# Fitting a nanobody to the helical face of a ferredoxin

This site on a ferredoxin from Planctomycetia is a helical surface rich in glutamate and glutamine, with a few basic residues and little exposed hydrocarbon. Water suits such groups well, so a binder must make up for the water it displaces.

Target sequence: MSTATASMQECIQNCQECQTICADMLTSHCLVEGGDHVEQTHVKRMLDCIAACGACIDFMSRNSENHSLYCRACAEICKACAESCEKVGGMEKCVECCRTCEQSCSSMAA

Starting nanobody (VHH) sequence: EVQLVESGGGVVQPGGSLRLSCAASGFDIKDYRMSWVRQAPGKGPEWVSWIGWIDHIEFYADSVKGRFTISRDNSKNTLYLQMNSLRPEDTALYYCARDTMAGGRRILDYSSQGTLVTVSS

Predicted complex (target, then binder):
């Protein structure tokens, strides 16, 4: 029986989706498009988001006492990633999943 | 024109099963998070379940976990909700919806009219 709450389980699933979509978009879509899609700041923000979502999943899945700390950081990282994706354009799925992750991680950090 | 048309509601005895369908047109359901929402008489809407862009990433309200299954068939552009082990408290108007982010907030930008599910002995 899972000890995770309903909102924590949703946050885990949001982070899983965001991590997967960002990794796929970065390694296929962004590499193909080039230009702004492979600009250094954008790529770093995408990679940070992928890593942060992975860490949040790990801590939340174990109901770690430290999950709120990582969720707080993840929310900010997802916010920056979403903004970068909006600026680059053509990354609507990444924008949506990063904003969803930002919101749910913020709720877990409260 | 975006449209969502649901079917499959009706009257069923406690412990029974129903399968709701939601046919989408004007967009591809594979490109959106899709939701089932219900509203019981005299109560506000409750998010029952959603399915994300990635197969196998699904969410269920605690009240329906283990009894309801959300799925979709992208080739038929149709969303499903399999409802098993129905209880009187599952009685509600059920509708499907398309989820999106607008202004940094998740909203339901299109929804179906709803189909009534009544669970009574």
């Amino acid at each position: 029986m899972s000890t995770a709450t309903a909102s924590m389980q949703e946050c885990i699933q949001n982070c899983q989706e965001c991590q997967t979509i960002c990794a796929d978009m970065l390694t296929s879509h962004c590499l193909v498009e080039g230009g702004d899609h492979v600009e250094q700041t954008h790529v770093k923000r995408m990679l940070d988001c992928i890593a942060a979502c992975g860490a949040c999943i790990d801590f939340m899945s174990r109901n770690s006492e430290n999950h709120s700390l990582y969720c707080r950081a993840c929310a900010e990282i997802c916010k920056a990633c979403a903004e970068s994706c909006e600026k680059v354009g053509g990354m609507e799925k990444c924008v949506e999943c990063c904003r969803t992750c930002e919101q749910s991680c913020s709720s877990m950090a409260a | 024109e975006v449209q969502l048309v649901e079917s499959g509601g009706g009257v069923v005895q406690p412990g029974g099963s129903l399968r709701l369908s939601c046919a989408a047109s004007g967009f591809d359901i594979k490109d959106y998070r899709m939701s089932w929402v219900r509203q019981a008489p005299g109560k506000g809407p409750e998010w029952v379940s959603w399915i994300g862009w990635i197969d196998h990433i699904e969410f269920y309200a605690d009240s329906v976990k283990g009894r309801f299954t959300i799925s979709r068939d992208n080739s038929k552009n149709t969303l499903y909700l399999q409802m098993n082990s129905l209880r009187p408290e599952d009685t509600a108007l059920y509708y499907c919806a398309r989820d999106t982010m607008a202004g940094g907030r998740r909203i339901l930008d299109y929804s179906s009219q709803g189909t009534l599910v009544t669970v009574s002995s």

All structures and changes in binding described here come from computation, not experiment. Residues are numbered sequentially along each chain, not by an antibody scheme. Every swap is in the nanobody, and each mutant is compared with the working design, the best one up to that point.

## 1. Ile57→His + Met101→Asp

Ile57 rests against target Gln13, Gln16 and Glu17, and Met101 against target Glu96 and Arg99. What happens when both become polar?

Predicted affinity is lower, and the mutant has no reliably modelled pose. Asp101 may be repelled by target Glu96, but neither swap can be singled out.

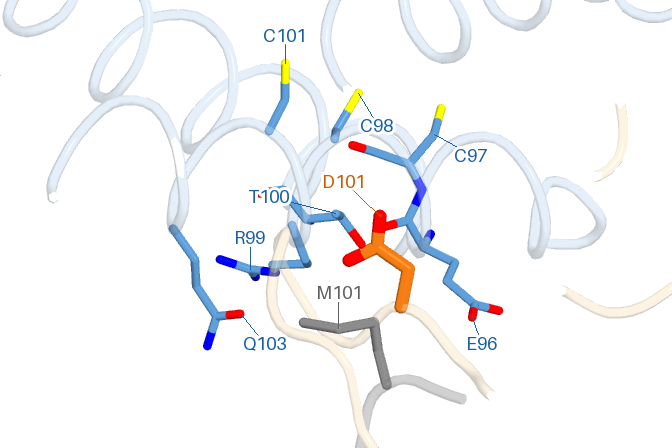
Met101→Asp is overlaid on the earlier pose, old side chain gray and new orange, with target residues including Glu96 and Arg99 in blue. Here and below, any dashes link polar atoms that lie close in one sampled model; the description keeps to bonds found in a majority of the models.

## 2. Trp53→Ala

Trp53 makes a backbone hydrogen bond to target Glu17 and lies against that residue and the target's Ile21, Lys93 and Glu96. How does alanine compare?

The mutant scores below the working design, and its placement is uncertain. A methyl group probably cannot fill the space between these target side chains.

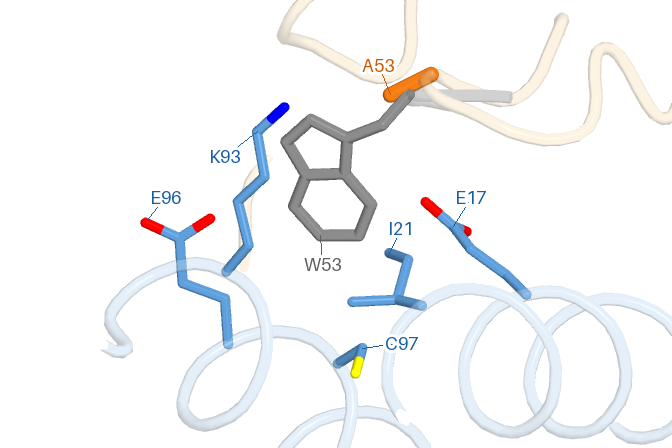
Trp53→Ala is shown among target Glu17, Ile21, Lys93, Glu96 and Cys97.

## 3. Glu58→Thr

Glu58 forms a backbone hydrogen bond with target Gln13. What does a shorter, uncharged residue do here?

Predicted affinity is about the same, so the working design stands. Thr58 keeps the bond, which suggests that the side chain matters little.

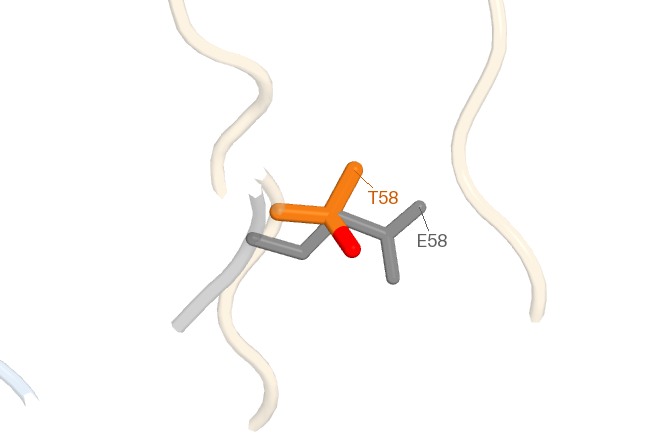
Glu58→Thr is shown with no target residue near enough to draw.

## 4. Ile54→Lys + Ile57→His

Ile54 touches target Glu17, Thr20 and Ile21, with a backbone hydrogen bond to the first, while Ile57 covers target Gln13, Gln16 and Glu17. How do lysine and histidine fare on this stretch?

The pair is computed to be unfavorable and yields no dependable pose. Nonpolar packing may be worth more here than added positive charge, though neither swap is tested alone.

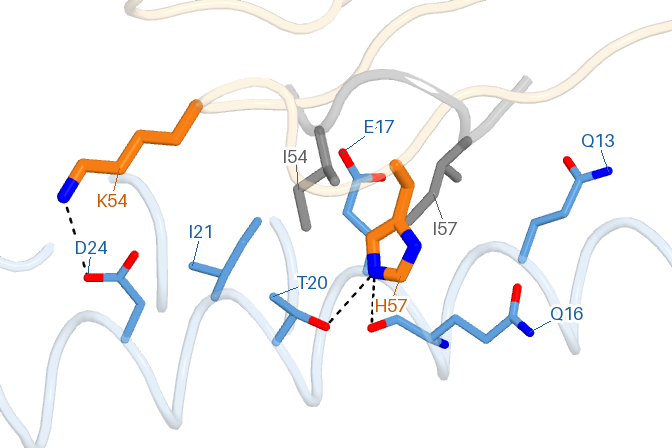
Ile54→Lys + Ile57→His is shown along target Gln13, Gln16, Glu17, Thr20, Ile21 and Asp24.

## 5. Thr100→Val

The binder's Thr100 only grazes target Glu96. What follows from exchanging its hydroxyl for a methyl group?

The mutant is a better predicted binder and becomes the working design. Val100 still just brushes that glutamate, but binder Arg106 now packs against the target's Thr100. The benefit may be indirect, through the way the binder's loop settles.

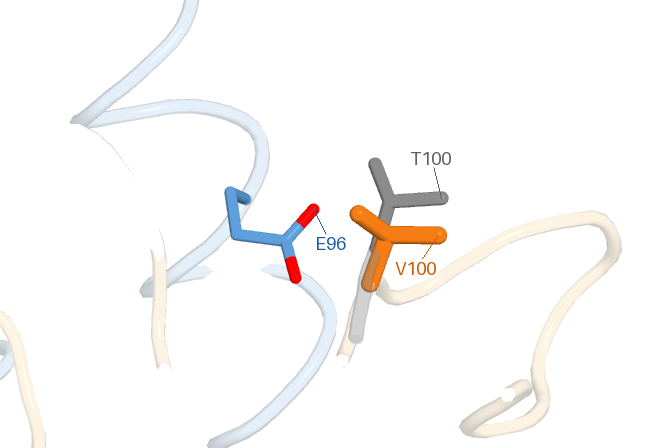
Thr100→Val is shown beside target Glu96.

## 6. Arg33→Ser + Gly104→Ala

Arg33 hydrogen-bonds to target Asn14 and forms a salt bridge with target Glu17, while Gly104 now lightly touches target Gln103. What comes of shrinking one and enlarging the other?

Predicted affinity is far lower, and no clear binding arrangement emerges. Serine lacks the charge for the salt bridge, a likely cost, although alanine could also strain the loop.

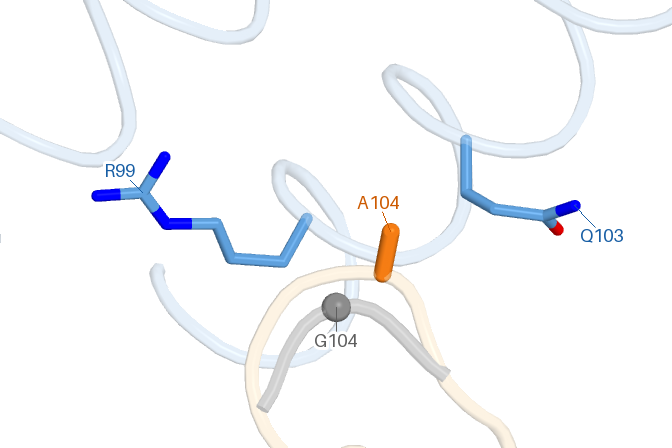
Gly104→Ala is overlaid on the earlier pose near target Arg99 and Gln103.

## 7. Arg33→Lys

Lysine keeps the positive charge that Arg33 presents to target Asn14 and Glu17. How do the two bases compare?

The lysine mutant is a poorer predicted binder, with contacts too uncertain to assign. Charge alone seems insufficient: arginine's longer reach and broad guanidinium group probably help it engage both partners at once.

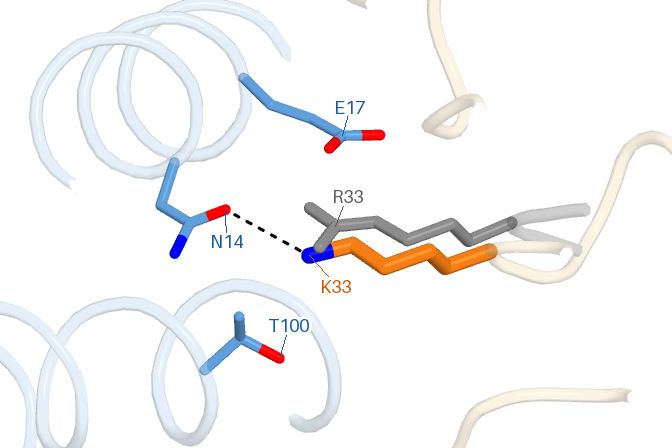
Arg33→Lys is shown with target Asn14, Glu17 and Thr100.

## 8. Arg106→Leu

Arg106 forms a salt bridge with target Glu96, and both hydrogen-bonds to and leans on target Thr100. What does a pure hydrocarbon side chain do in its place?

This mutant scores far below the working design and cannot be placed reliably. Leucine can make neither polar interaction, which likely explains the drop.

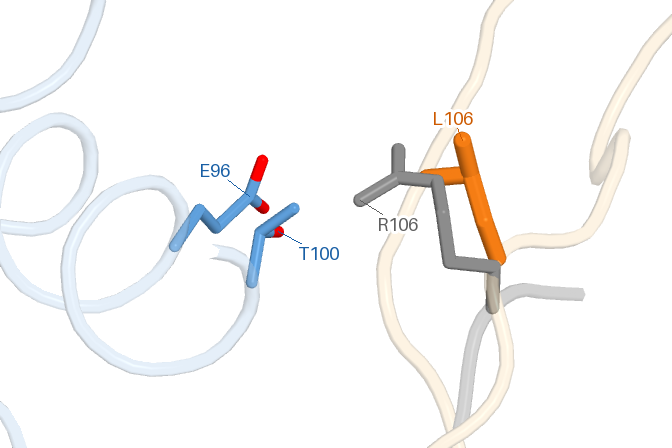
Arg106→Leu is shown with target Glu96 and Thr100.

## 9. Phe59→Tyr

Phe59 lies against target Glu10. What is the effect of adding a hydroxyl to its ring?

The swap is computed to be unfavorable. The hydroxyl might be crowded or shielded from water, but without a trustworthy pose the cause remains open.

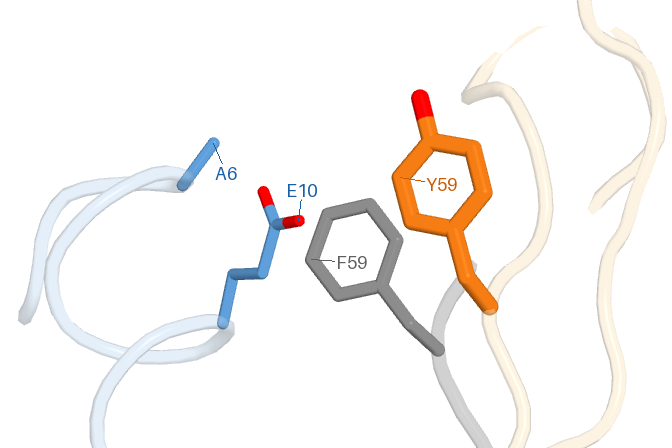
Phe59→Tyr is shown near target Ala6 and Glu10.

## 10. Arg33→Tyr

Tyrosine offers bulk and a hydrogen-bonding tip. How does it do where Arg33 meets target Asn14 and Glu17?

Predicted affinity is much lower, and the pose is unresolved. Both mutants with a neutral residue here lose more than the lysine mutant, suggesting that charge matters as well as shape.

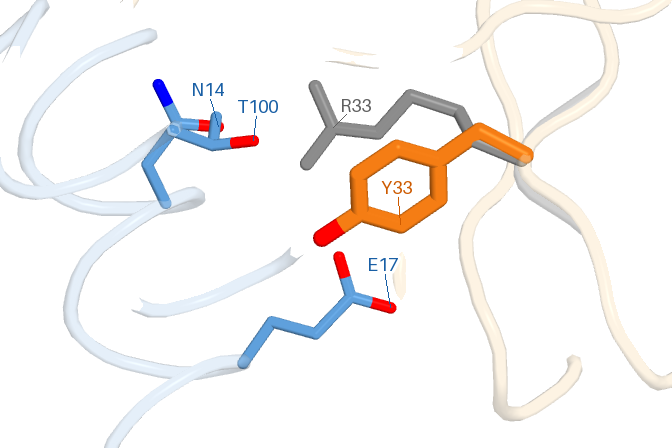
Arg33→Tyr is overlaid on the earlier pose with target Asn14, Glu17 and Thr100.

## 11. Trp53→Phe

Trp53 spans target Glu17 and Ile21 on one helix and Lys93 and Glu96 on another. What happens with a smaller aromatic ring?

The mutant scores far above the working design and replaces it. Phe53 keeps the backbone bond to target Glu17 and most of the packing, trading target Ile21 for Cys97, while binder Arg106 stops leaning on target Thr100. Given the alanine result, this space probably needs a ring and fits phenyl better than indole.

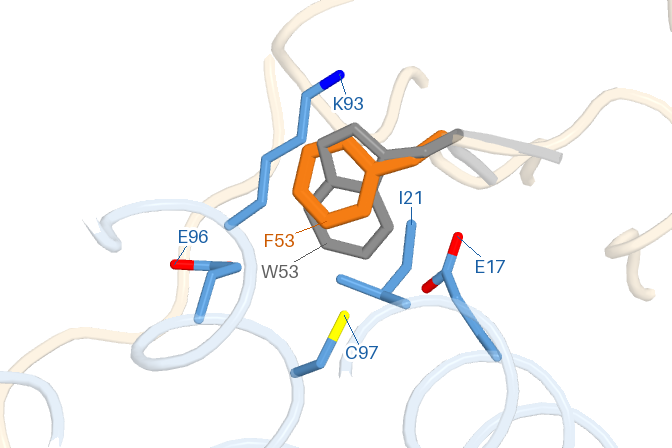
Trp53→Phe is shown among target Glu17, Ile21, Lys93, Glu96 and Cys97.

## 12. Glu58→Thr + Met101→Phe

Glu58 has its backbone bond to target Gln13. Met101 now has one to target Glu96 and rests on target Arg99 and Thr100. What do these swaps do together?

Predicted affinity is higher, and both are carried forward. Those contacts persist, Phe101 also reaches target Gln103, and binder Arg106 regains its packing against target Thr100. Since Glu58→Thr alone made little difference earlier, the broader ring at 101 is the likelier contributor.

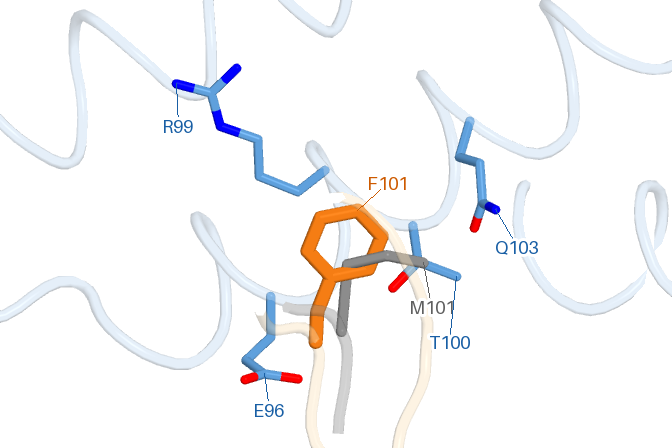
Met101→Phe is shown with target Glu96, Arg99, Thr100 and Gln103.

## 13. Ala102→Glu

Ala102 has no lasting contact with the target. Does a negative charge here matter?

The mutant scores about level with the working design and is not kept. Glu102 finds no steady partner either, so its charge presumably stays in water.

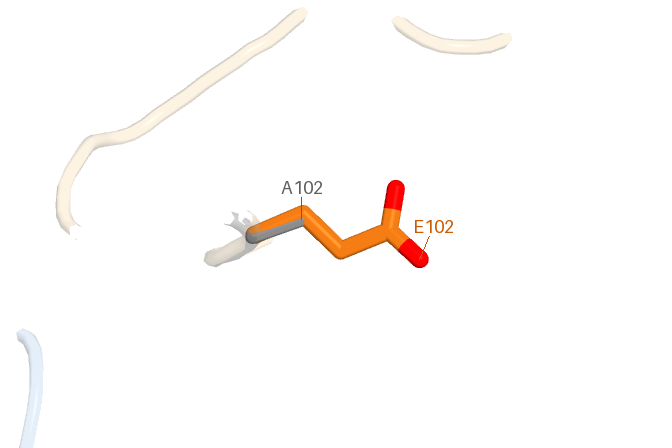
Ala102→Glu is shown with no target residue close enough to appear.

## 14. Arg105→Ser

Arg105 lacks a consistent partner on the target. What does removing its charge do?

Predicted affinity is essentially unchanged, and Arg105 stays. Ser105 merely skims target Gln103, consistent with a position at the fringe of the interface.

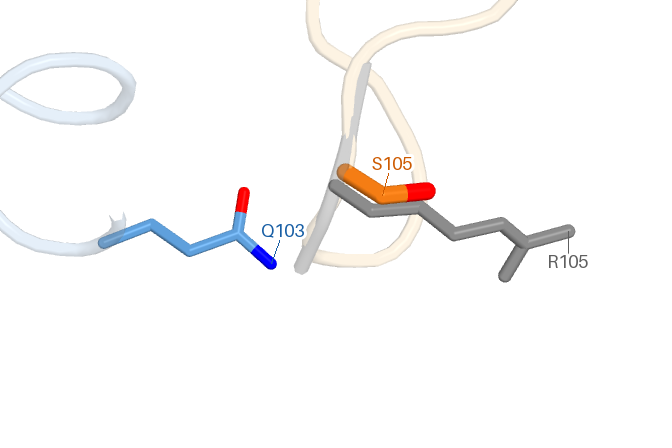
Arg105→Ser is shown near target Gln103.

## 15. Phe59→Val + Arg106→His

Phe59 now covers target Gln9 and Glu10, while Arg106 engages target Glu96 and Thr100. How do two shorter side chains fare?

The result is a much poorer predicted binder. Val59 touches target Glu10 and Gln13, and His106 loses both partners, only grazing target Glu10. Binder Arg33 shifts its hydrogen bond from target Asn14 to Thr100, and binder Trp50 loses its bond to target Glu10. The whole interface appears to shift, though each swap's share is unknown.

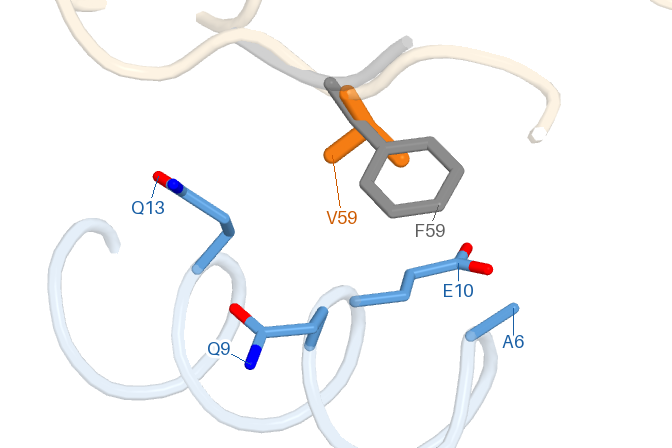
Phe59→Val is shown with target Ala6, Gln9, Glu10 and Gln13.

## 16. Phe101→Trp + Arg106→Val

Phe101 lies across target Arg99, Thr100 and Gln103, near the salt bridge from Arg106 to target Glu96. What comes of pairing a larger ring with a small branched residue?

The combination is computed to be strongly unfavorable, with no convincing pose. Losing the arginine could account for this, as in the leucine mutant, so tryptophan's own effect is unknown.

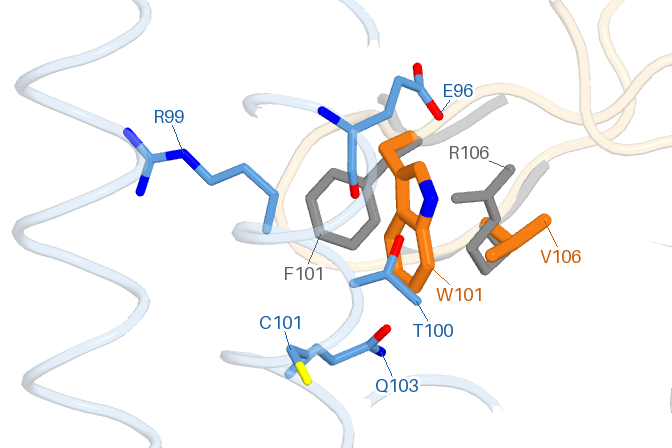
Phe101→Trp + Arg106→Val is overlaid on the earlier pose near target Glu96, Arg99, Thr100 and Gln103.

## 17. Phe101→Val + Arg106→Pro

Phe101 and Arg106 both contact target Glu96 and Thr100. How do valine and proline compare?

The mutant scores far below the working design, and its contacts cannot be established. Proline cannot form the salt bridge and may distort the loop, while valine offers less surface. These effects cannot be separated.

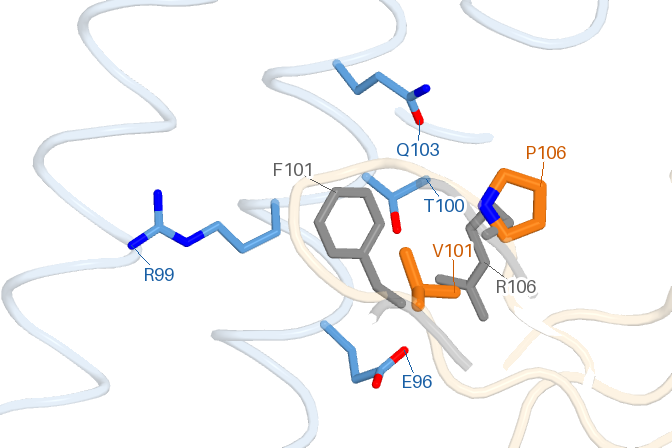
Phe101→Val + Arg106→Pro is overlaid on the earlier pose with target Glu96, Arg99, Thr100 and Gln103.

## What this target wants from a binder

The best design overall carries Trp53→Phe + Glu58→Thr + Thr100→Val + Met101→Phe. Its predicted affinity is far higher than the starting nanobody's, and its interface is modelled with confidence.

Final sequence: EVQLVESGGGVVQPGGSLRLSCAASGFDIKDYRMSWVRQAPGKGPEWVSWIGFIDHITFYADSVKGRFTISRDNSKNTLYLQMNSLRPEDTALYYCARDVFAGGRRILDYSSQGTLVTVSS

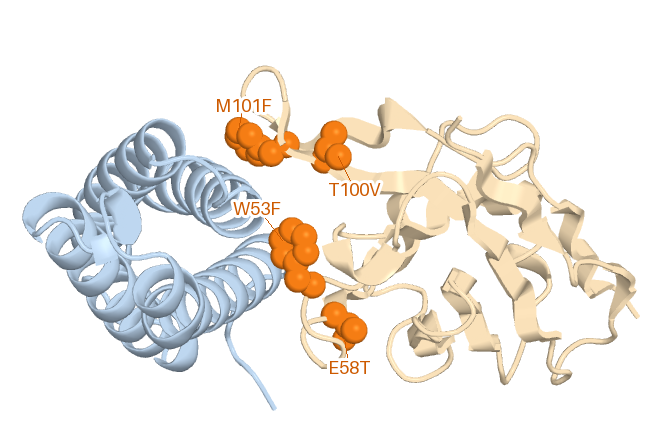
The final complex shows the target in pale blue and the binder in pale orange, with side chains that differ from the start as orange spheres.

The predictions favor arginine at binder positions 33 and 106, each pairing a salt bridge with a hydrogen bond: to target Glu17 and Asn14 for the first, and target Glu96 and Thr100 for the second.

Around these anchors they favor fitted nonpolar side chains, despite the site's polarity. Binder Phe53 sits between the helices, Phe59 over target Gln9 and Glu10, and Phe101 across target Arg99, Thr100 and Gln103, while binder Val100 seems to help indirectly. Keeping binder Ile54 and Ile57 is also favored, on the evidence of paired swaps only. Binder positions 58, 102 and 105 tolerate the swaps tried.

The predictions argue against replacing either anchoring arginine, even with lysine at 33, against alanine or tryptophan at 53, and against tyrosine at 59. More tentatively, they disfavor polar or charged side chains at 54, 57 and 101.